Mutating a minibinder against a SiaC family protein

The target is a SiaC family regulatory phosphoprotein domain-containing protein from Bacteroidota.

Target sequence: MEAYRFNKTKTTPHISFDPATGIFEIKGESRPENVRTFFEPILLWIEDFFNHVKTNGINNINPIILTIQLGYFNSSSAKFIFDYILKMKHIKELGLSVTIIWVHDEGDDDMKLAGMDLSEMIEINFEFQEVRGK

Starting binder sequence: SPAPKQALMFLLRLTRDLVRAARQGKITEAQGKAMLVEGFRRHLRENGLPERDYIEDGQNIGAITETLLKAAQ

Computed backbone of the complex, before any changes:
Amino acid sequence: MEAYRFNKTKTTPHISFDPATGIFEIKGESRPENVRTFFEPILLWIEDFFNHVKTNGINNINPIILTIQLGYFNSSSAKFIFDYILKMKHIKELGLSVTIIWVHDEGDDDMKLAGMDLSEMIEINFEFQEVRGK
Amino acid sequence: SPAPKQALMFLLRLTRDLVRAARQGKITEAQGKAMLVEGFRRHLRENGLPERDYIEDGQNIGAITETLLKAAQ
């Protein structure tokens, strides 16, 4: 299955989902001018990946490490981030190894709490990492 | 925090509290959605944030609350 890539902009994160390596990344900030236009292809892609895993089984599909490192996301993005992580939980339920790493800046208690709240509400464990703040 | 980040954090914390309450059987999923939308509207009003810029987000997050509760069953 081909990778999905989107270059970071001032208002949208870098996206890289690569099944050939199992390295999935969402990094930057998320405050898109048109939130549906930005996220709809991302959600369609992860739905296609779910169907790919379901159809082909897990034996030839790499373990997934999803890194989410958002310095900020707005409330309009929150729904789509929920939906993406929920789909990742459903992929894990098919038996594929999925690790979610939530990365936040040192001293950014708000972003740490956001990750903790998402993890609890979706009922999927995150690994938490701290990076030096700006 | 800037006001948009504060609105996000309020929305997420309120959603988490309502999901907990619904999972404990204290409210229904439909009650949780309604309470989220009204609670977010009140927060926006009390903090002088324009409702039209944020209200769709509260409704979308309310719908997620229902989805999460149904998927957990």

Every structure and binding outcome here comes from computation rather than experiment.

Q: Binder L12, in helix 1, rests against target F82 and A114, while G62, in helix 3, has no stable contact. Are L12F and G62F together predicted to strengthen or weaken binding?

A: They are predicted to strengthen it greatly, and this variant becomes the parent, the design that further mutations build on. F12 meets target A78, A114 and L118, and binder L8 and N60 gain contact with target S75. The larger ring plausibly fills a hydrophobic hollow. F62 stays off the target, but this step cannot separate the two mutations.

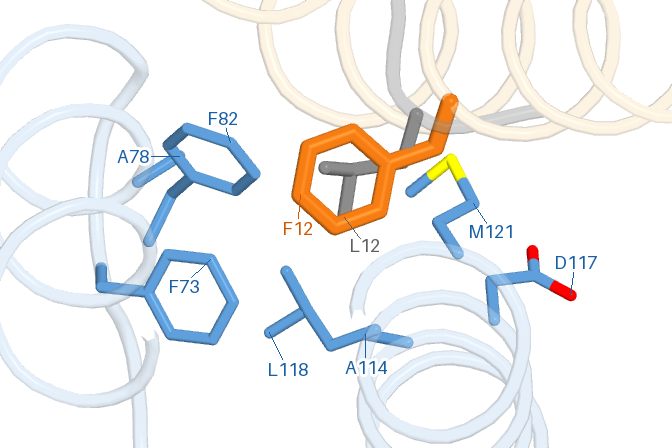
L12F among target F73, A78, F82, A114 and L118, with the old side chain gray, the new one orange and target residues blue. These views use one predicted model apiece and draw its polar contacts as dashes; the text follows the consensus of the predictions, so the two can differ.

Q: Binder R13, in helix 1, grazes target L113 and D117, and A63, in helix 3, sits against target K79. Do R13L and A63G improve the fit?

A: No, predicted binding is much worse. L13 and G63 only brush the target, and binder N60 loses target K79. Removing a positive charge near an acidic patch could hurt, as could putting flexible glycine in a helix.

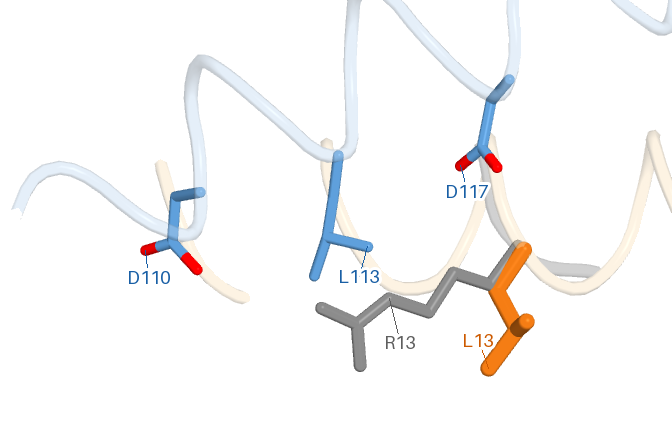
R13L beside target D110, L113 and D117.

Q: Binder R13 lies at the interface edge, and L68, in helix 3, touches target F82 and M121. Should I expect R13Y with L68Y to leave binding intact or change it?

A: Expect a large change for the worse. Y13 hydrogen-bonds to target D110 and Y68 reaches target I122, but binder F12 loses target A114 and L118, and binder L8 loses target F73. The bulky rings may gain peripheral contacts at the expense of central packing.

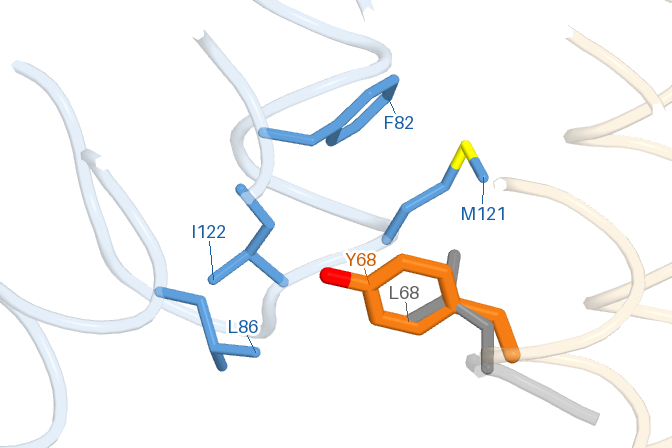
L68Y with target F82, L86, M121 and I122.

Q: Binder K5, in helix 1, forms salt bridges with target D108 and D110. Should I worry about K5N?

A: No, predicted binding stays about the same, and the parent is kept. N5 has no lasting contact, so these bridges seem to add little, perhaps because water competes for the charges.

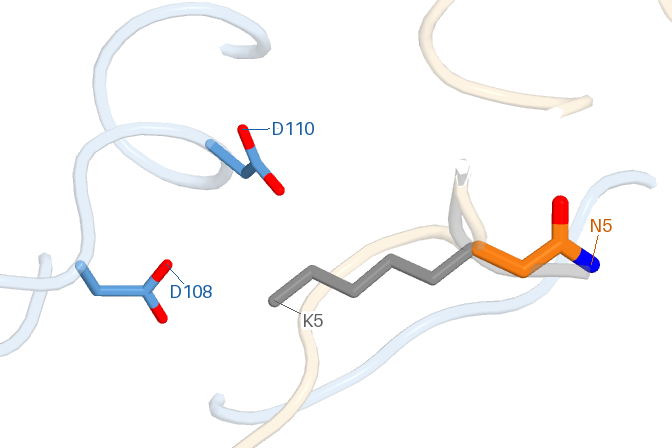
K5N near target D108 and D110.

Q: Binder R16, in helix 1, pairs with target D117 and lies against E120 and M121. Binder D57, in helix 3, hydrogen-bonds to target S75. How do R16Y and D57E affect affinity?

A: Predicted affinity falls sharply. Both new residues touch the target, but the salt bridge and hydrogen bond are gone. The binder shifts, its N-terminal end meeting target R31, G71 and Y72 while its L8 leaves target F73 and S75. The original pair may help hold the binder in register.

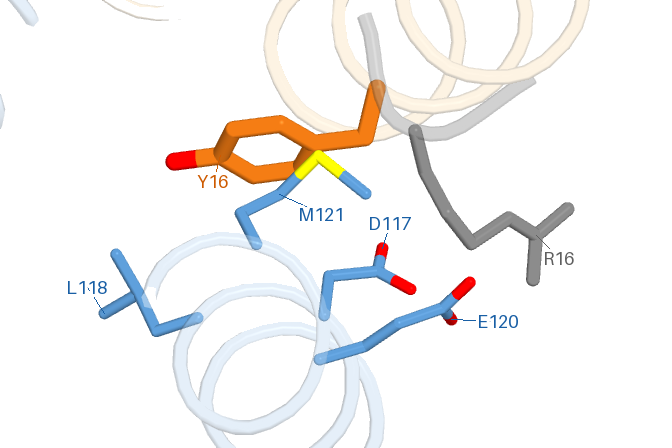
R16Y with target D117, L118, E120 and M121.

Q: Binder E56, in helix 3, just skims target S75 and S76. How does E56L rate as a modification?

A: Very harmful, by the prediction. L56 makes no stable contact, and binder F12 picks up target F73. These small changes do not explain the loss.

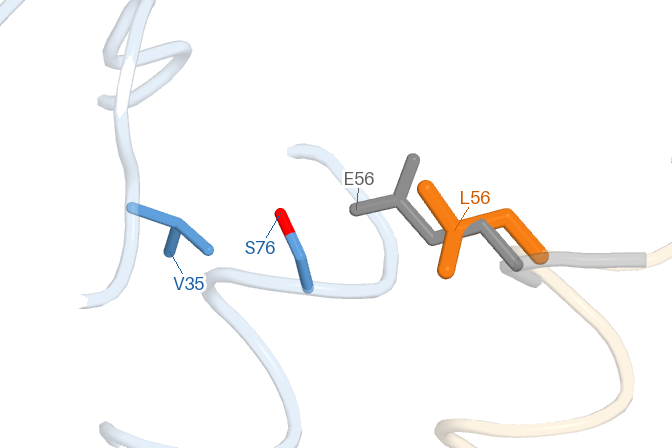
E56L near target V35 and S76.

Q: Binder I61, in helix 3, scarcely reaches target A78. Is I61F predicted to strengthen or weaken binding?

A: It is predicted to strengthen it, and I61F joins L12F and G62F in the parent. F61 settles onto target A78, while binder F12 and R16 gain packing on target F73 and D117, respectively. The ring probably closes a gap, outweighing the lost hydrogen bond from binder D57 to target S75 and the lost contact of binder N60 with target S76.

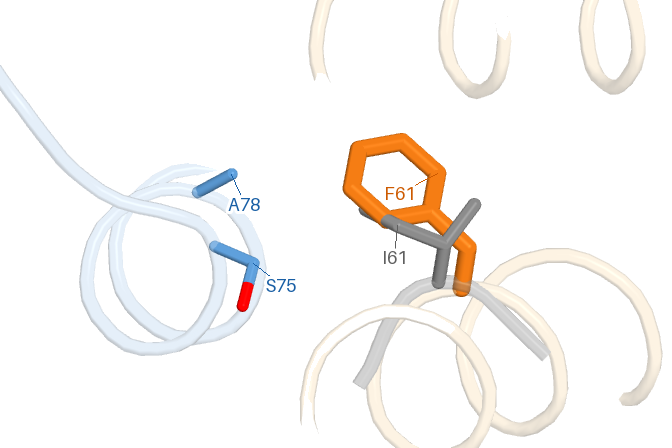
I61F beside target S75 and A78.

Q: In binder helix 3, E51 has no regular partner and A63 touches target K79. Do E51P and A63G improve complementarity?

A: No, predicted binding is essentially unchanged, and neither is kept. P51 stays clear of the target and G63 grazes target K79. This points to R13L as the likelier cause of the earlier loss with A63G, although the parent and the accompanying mutation differ.

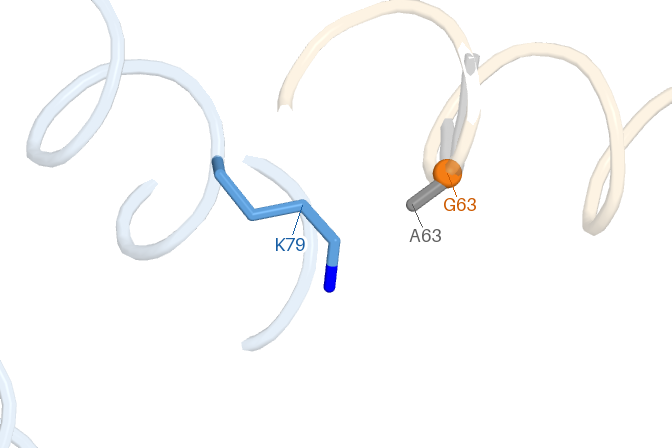
A63G next to target K79.

Q: Binder K5 pairs with target D108 and D110, and binder F12 now nestles among target F73, A78, A114, D117, L118 and M121. Should I expect K5Y with F12I to change binding?

A: Expect it to stay roughly intact, so the parent stands. Y5 leans on target Y72, I12 retains target F73, A114 and D117, and binder R16 adds a salt bridge to target E120. A smaller hydrophobic residue may suffice at 12, or the new contacts may compensate.

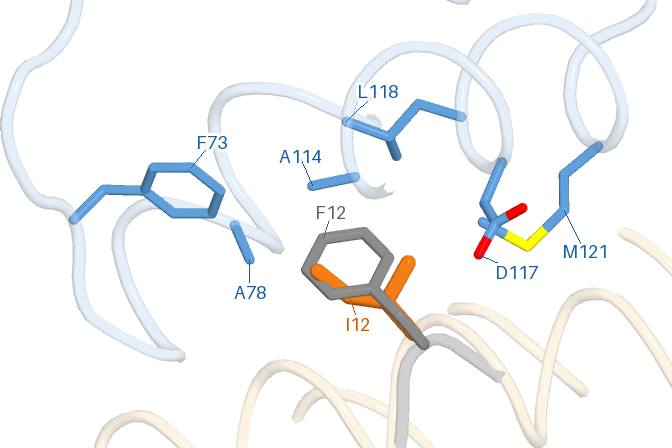
F12I among target F73, A78, A114, D117, L118 and M121.

Q: Binder D57 rests on target S75, now without a hydrogen bond. Is D57T anything to worry about?

A: No, it seems to leave predicted binding alone, and it is not adopted. T57 keeps the contact and restores a hydrogen bond to target S75. That bond apparently adds little, in line with I61F succeeding despite its loss.

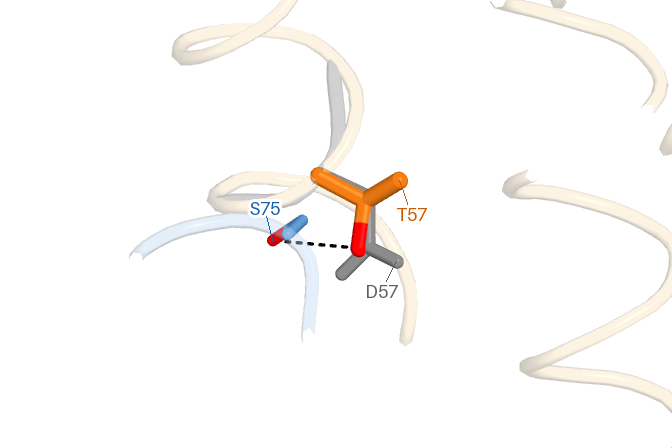
D57T beside target S75.

Q: Binder R16 forms a salt bridge with target D117 and touches E120 and M121, while binder D57 meets target S75. What do R16M and D57P do to affinity?

A: Predicted affinity drops steeply, and the binder cannot be placed reliably enough to read its contacts. Methionine cannot form a salt bridge and proline can disturb a helix, so either or both could be responsible.

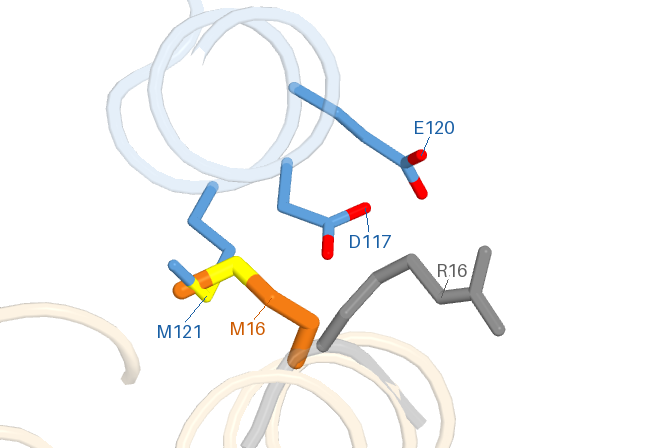
R16M, with the variant overlaid on the parent's pose, near target D117, E120 and M121.

Q: Binder R20, in helix 1, makes a salt bridge with target E120. How would you rate R20Y?

A: Most likely neutral for predicted binding, so R20 stays. Y20 lies against target E120 and hydrogen-bonds to it, while binder R16 gains a salt bridge to the same glutamate. These interactions probably replace the lost one.

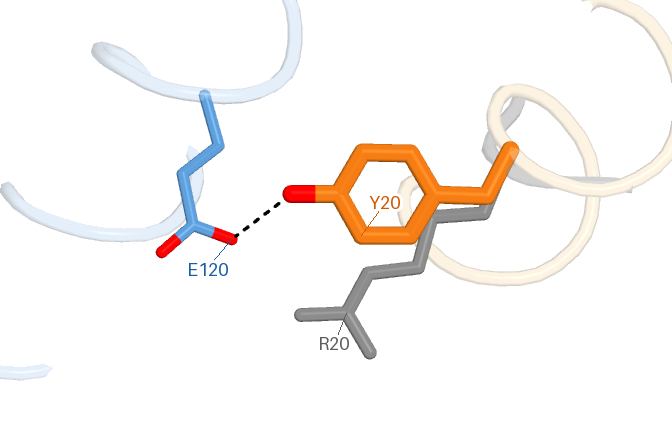
R20Y next to target E120.

Q: Binder L8, in helix 1, lies across target F73, N74 and S75. Is L8A predicted to strengthen or weaken binding?

A: It is predicted to weaken it. A8 loses all those contacts, though binder F61 gains one with target S75. Alanine is probably too short to cover this stretch of the target.

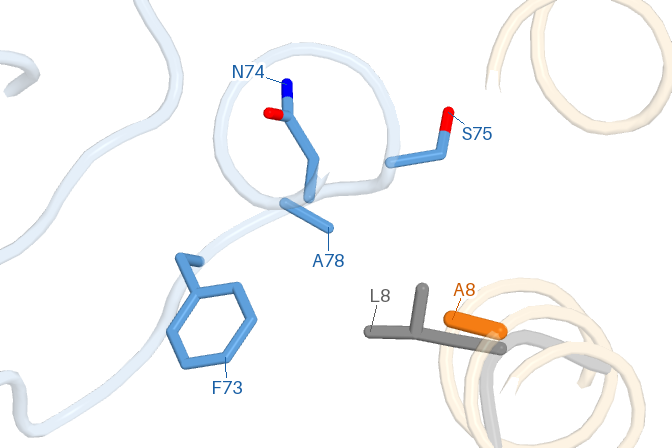
L8A with target F73, N74, S75 and A78.

Q: Binder S1, in the N-terminal loop, lightly brushes target D110. Does S1Q improve the fit?

A: No, computed binding is about level, and the parent is retained. Q1 also only brushes target D110, probably sitting too far out to matter. Binder L8 and R20 lose packing on target N74 and E120, respectively, at no evident cost.

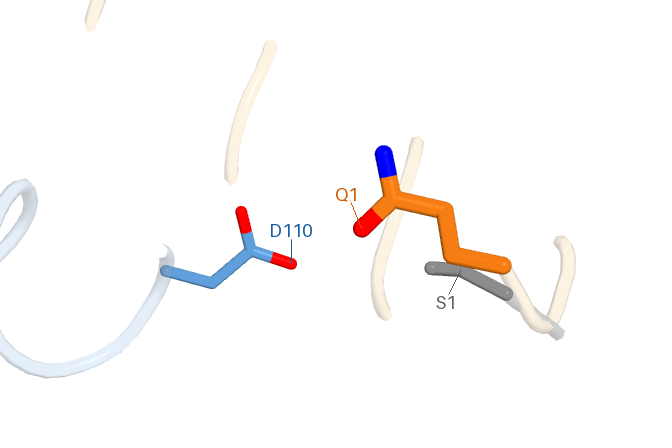
S1Q near target D110.

Q: Binder F12 spans the target surface from F73 and A78 to A114, D117, L118 and M121. Should I expect F12M to preserve binding or alter it?

A: Expect it to be roughly preserved, with F12 staying in the parent. M12 holds target A114, D117 and L118, and binder R16 gains a salt bridge to target E120. Together with the isoleucine variant, this suggests that the site accepts several sizeable hydrophobic side chains.

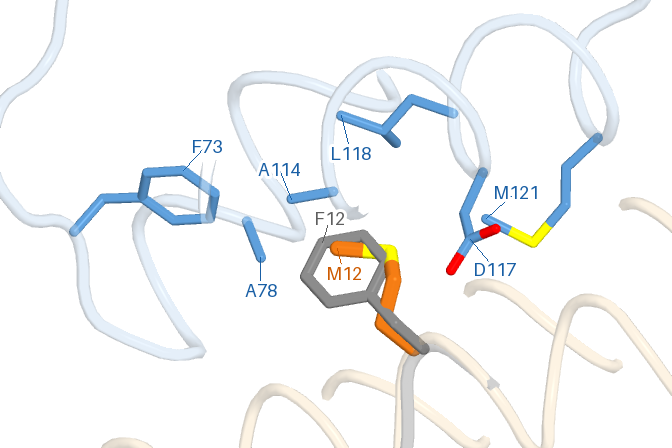
F12M among target F73, A78, A114, D117, L118 and M121.

Q: Binder R13 skims target L113 and D117, and binder R16 has its salt bridge to target D117. Should R13H with R16H concern me?

A: No, modelled binding hardly moves, and the parent carries on. H13 grazes target D117, while H16 hydrogen-bonds to target D117 and E120 and still touches M121. Hydrogen bonds to these acids can apparently stand in for the salt bridge, whereas Y16 makes none in the earlier step.

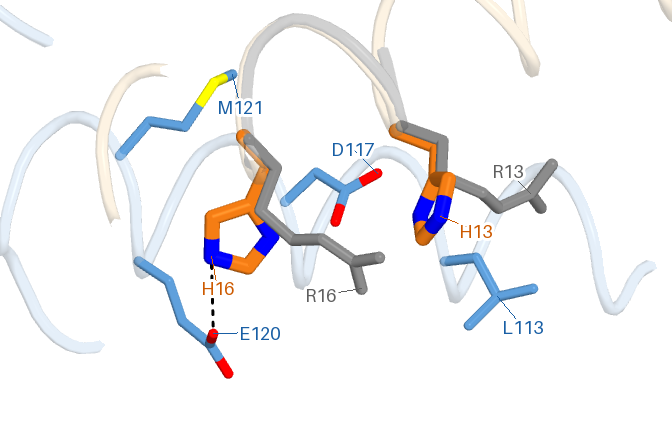
R16H and R13H with target L113, D117, E120 and M121.

Q: Binder L8 covers target F73, N74 and S75, and binder L68 meets target F82 and M121. What is the effect of L8T with L68Y on affinity?

A: Predicted affinity decreases. T8 trades its packing for a hydrogen bond to the backbone of target S75, Y68 adds target I122, and binder K5 loses target D110. Lost hydrophobic cover at 8 would match the L8A result, but L68Y appears in another weakened variant and may share the blame.

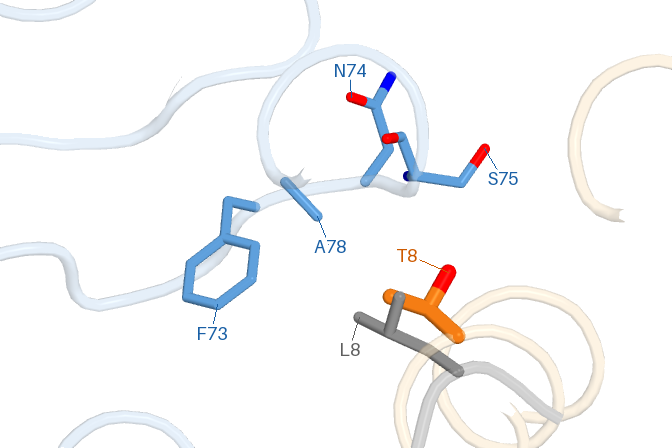
L8T with target F73, N74, S75 and A78.

Q: Binder S1 has only glancing contact with target D110. How does S1D rate?

A: Most likely neutral, by the prediction, and it is not kept. D1 has no stable partner, again suggesting that the tip of the chain contributes little.

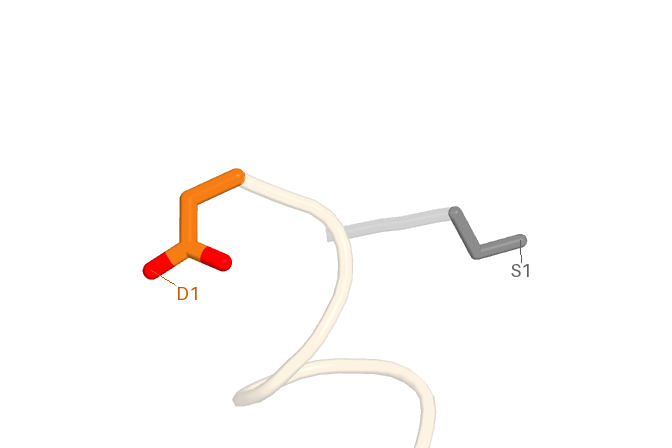
S1D, with the parent overlaid on the new pose and no target residue close enough to draw.

The best design overall carries L12F, I61F and G62F. It is predicted to bind far better than the starting design, and its interface is modelled with confidence.

Final binder sequence: SPAPKQALMFLFRLTRDLVRAARQGKITEAQGKAMLVEGFRRHLRENGLPERDYIEDGQNFFAITETLLKAAQ

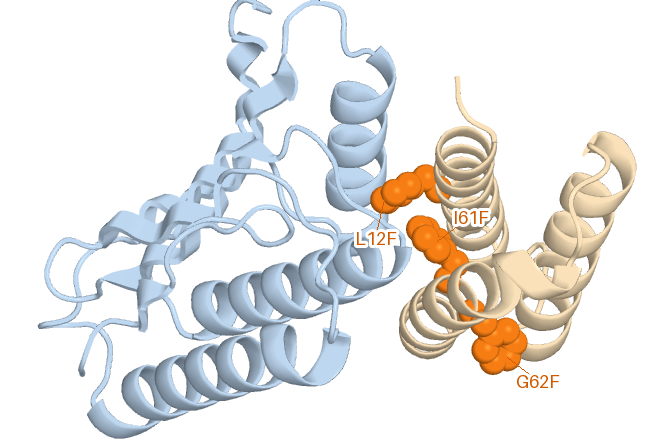
The final complex, with the target pale blue, the binder pale orange and the side chains that differ from the start as orange spheres.

For this target, the predictions favor a well-filled hydrophobic center. Binder position 8 does best with leucine against target F73 and S75. Position 12 takes a sizeable nonpolar residue near target A114, with methionine about as good as phenylalanine, and position 61 prefers phenylalanine to isoleucine against target A78. Binder I64, T67 and L68 cover target F82, though none is tested alone, and the role of F62 remains unresolved.

Along the target's acidic edge, the predictions favor a residue at binder position 16 that can bond to target D117, such as arginine or histidine. Arginine or tyrosine at 20 serves target E120, and the untested binder R23 pairs with target E123. Positions 1 and 5 look permissive, and 57 accepts threonine.

The predictions argue against shrinking binder L8 and against E56L. They also advise caution with leucine or tyrosine at 13, tyrosine or methionine at 16, glutamate or proline at 57, and tyrosine at 68, although each of these is seen only alongside another mutation.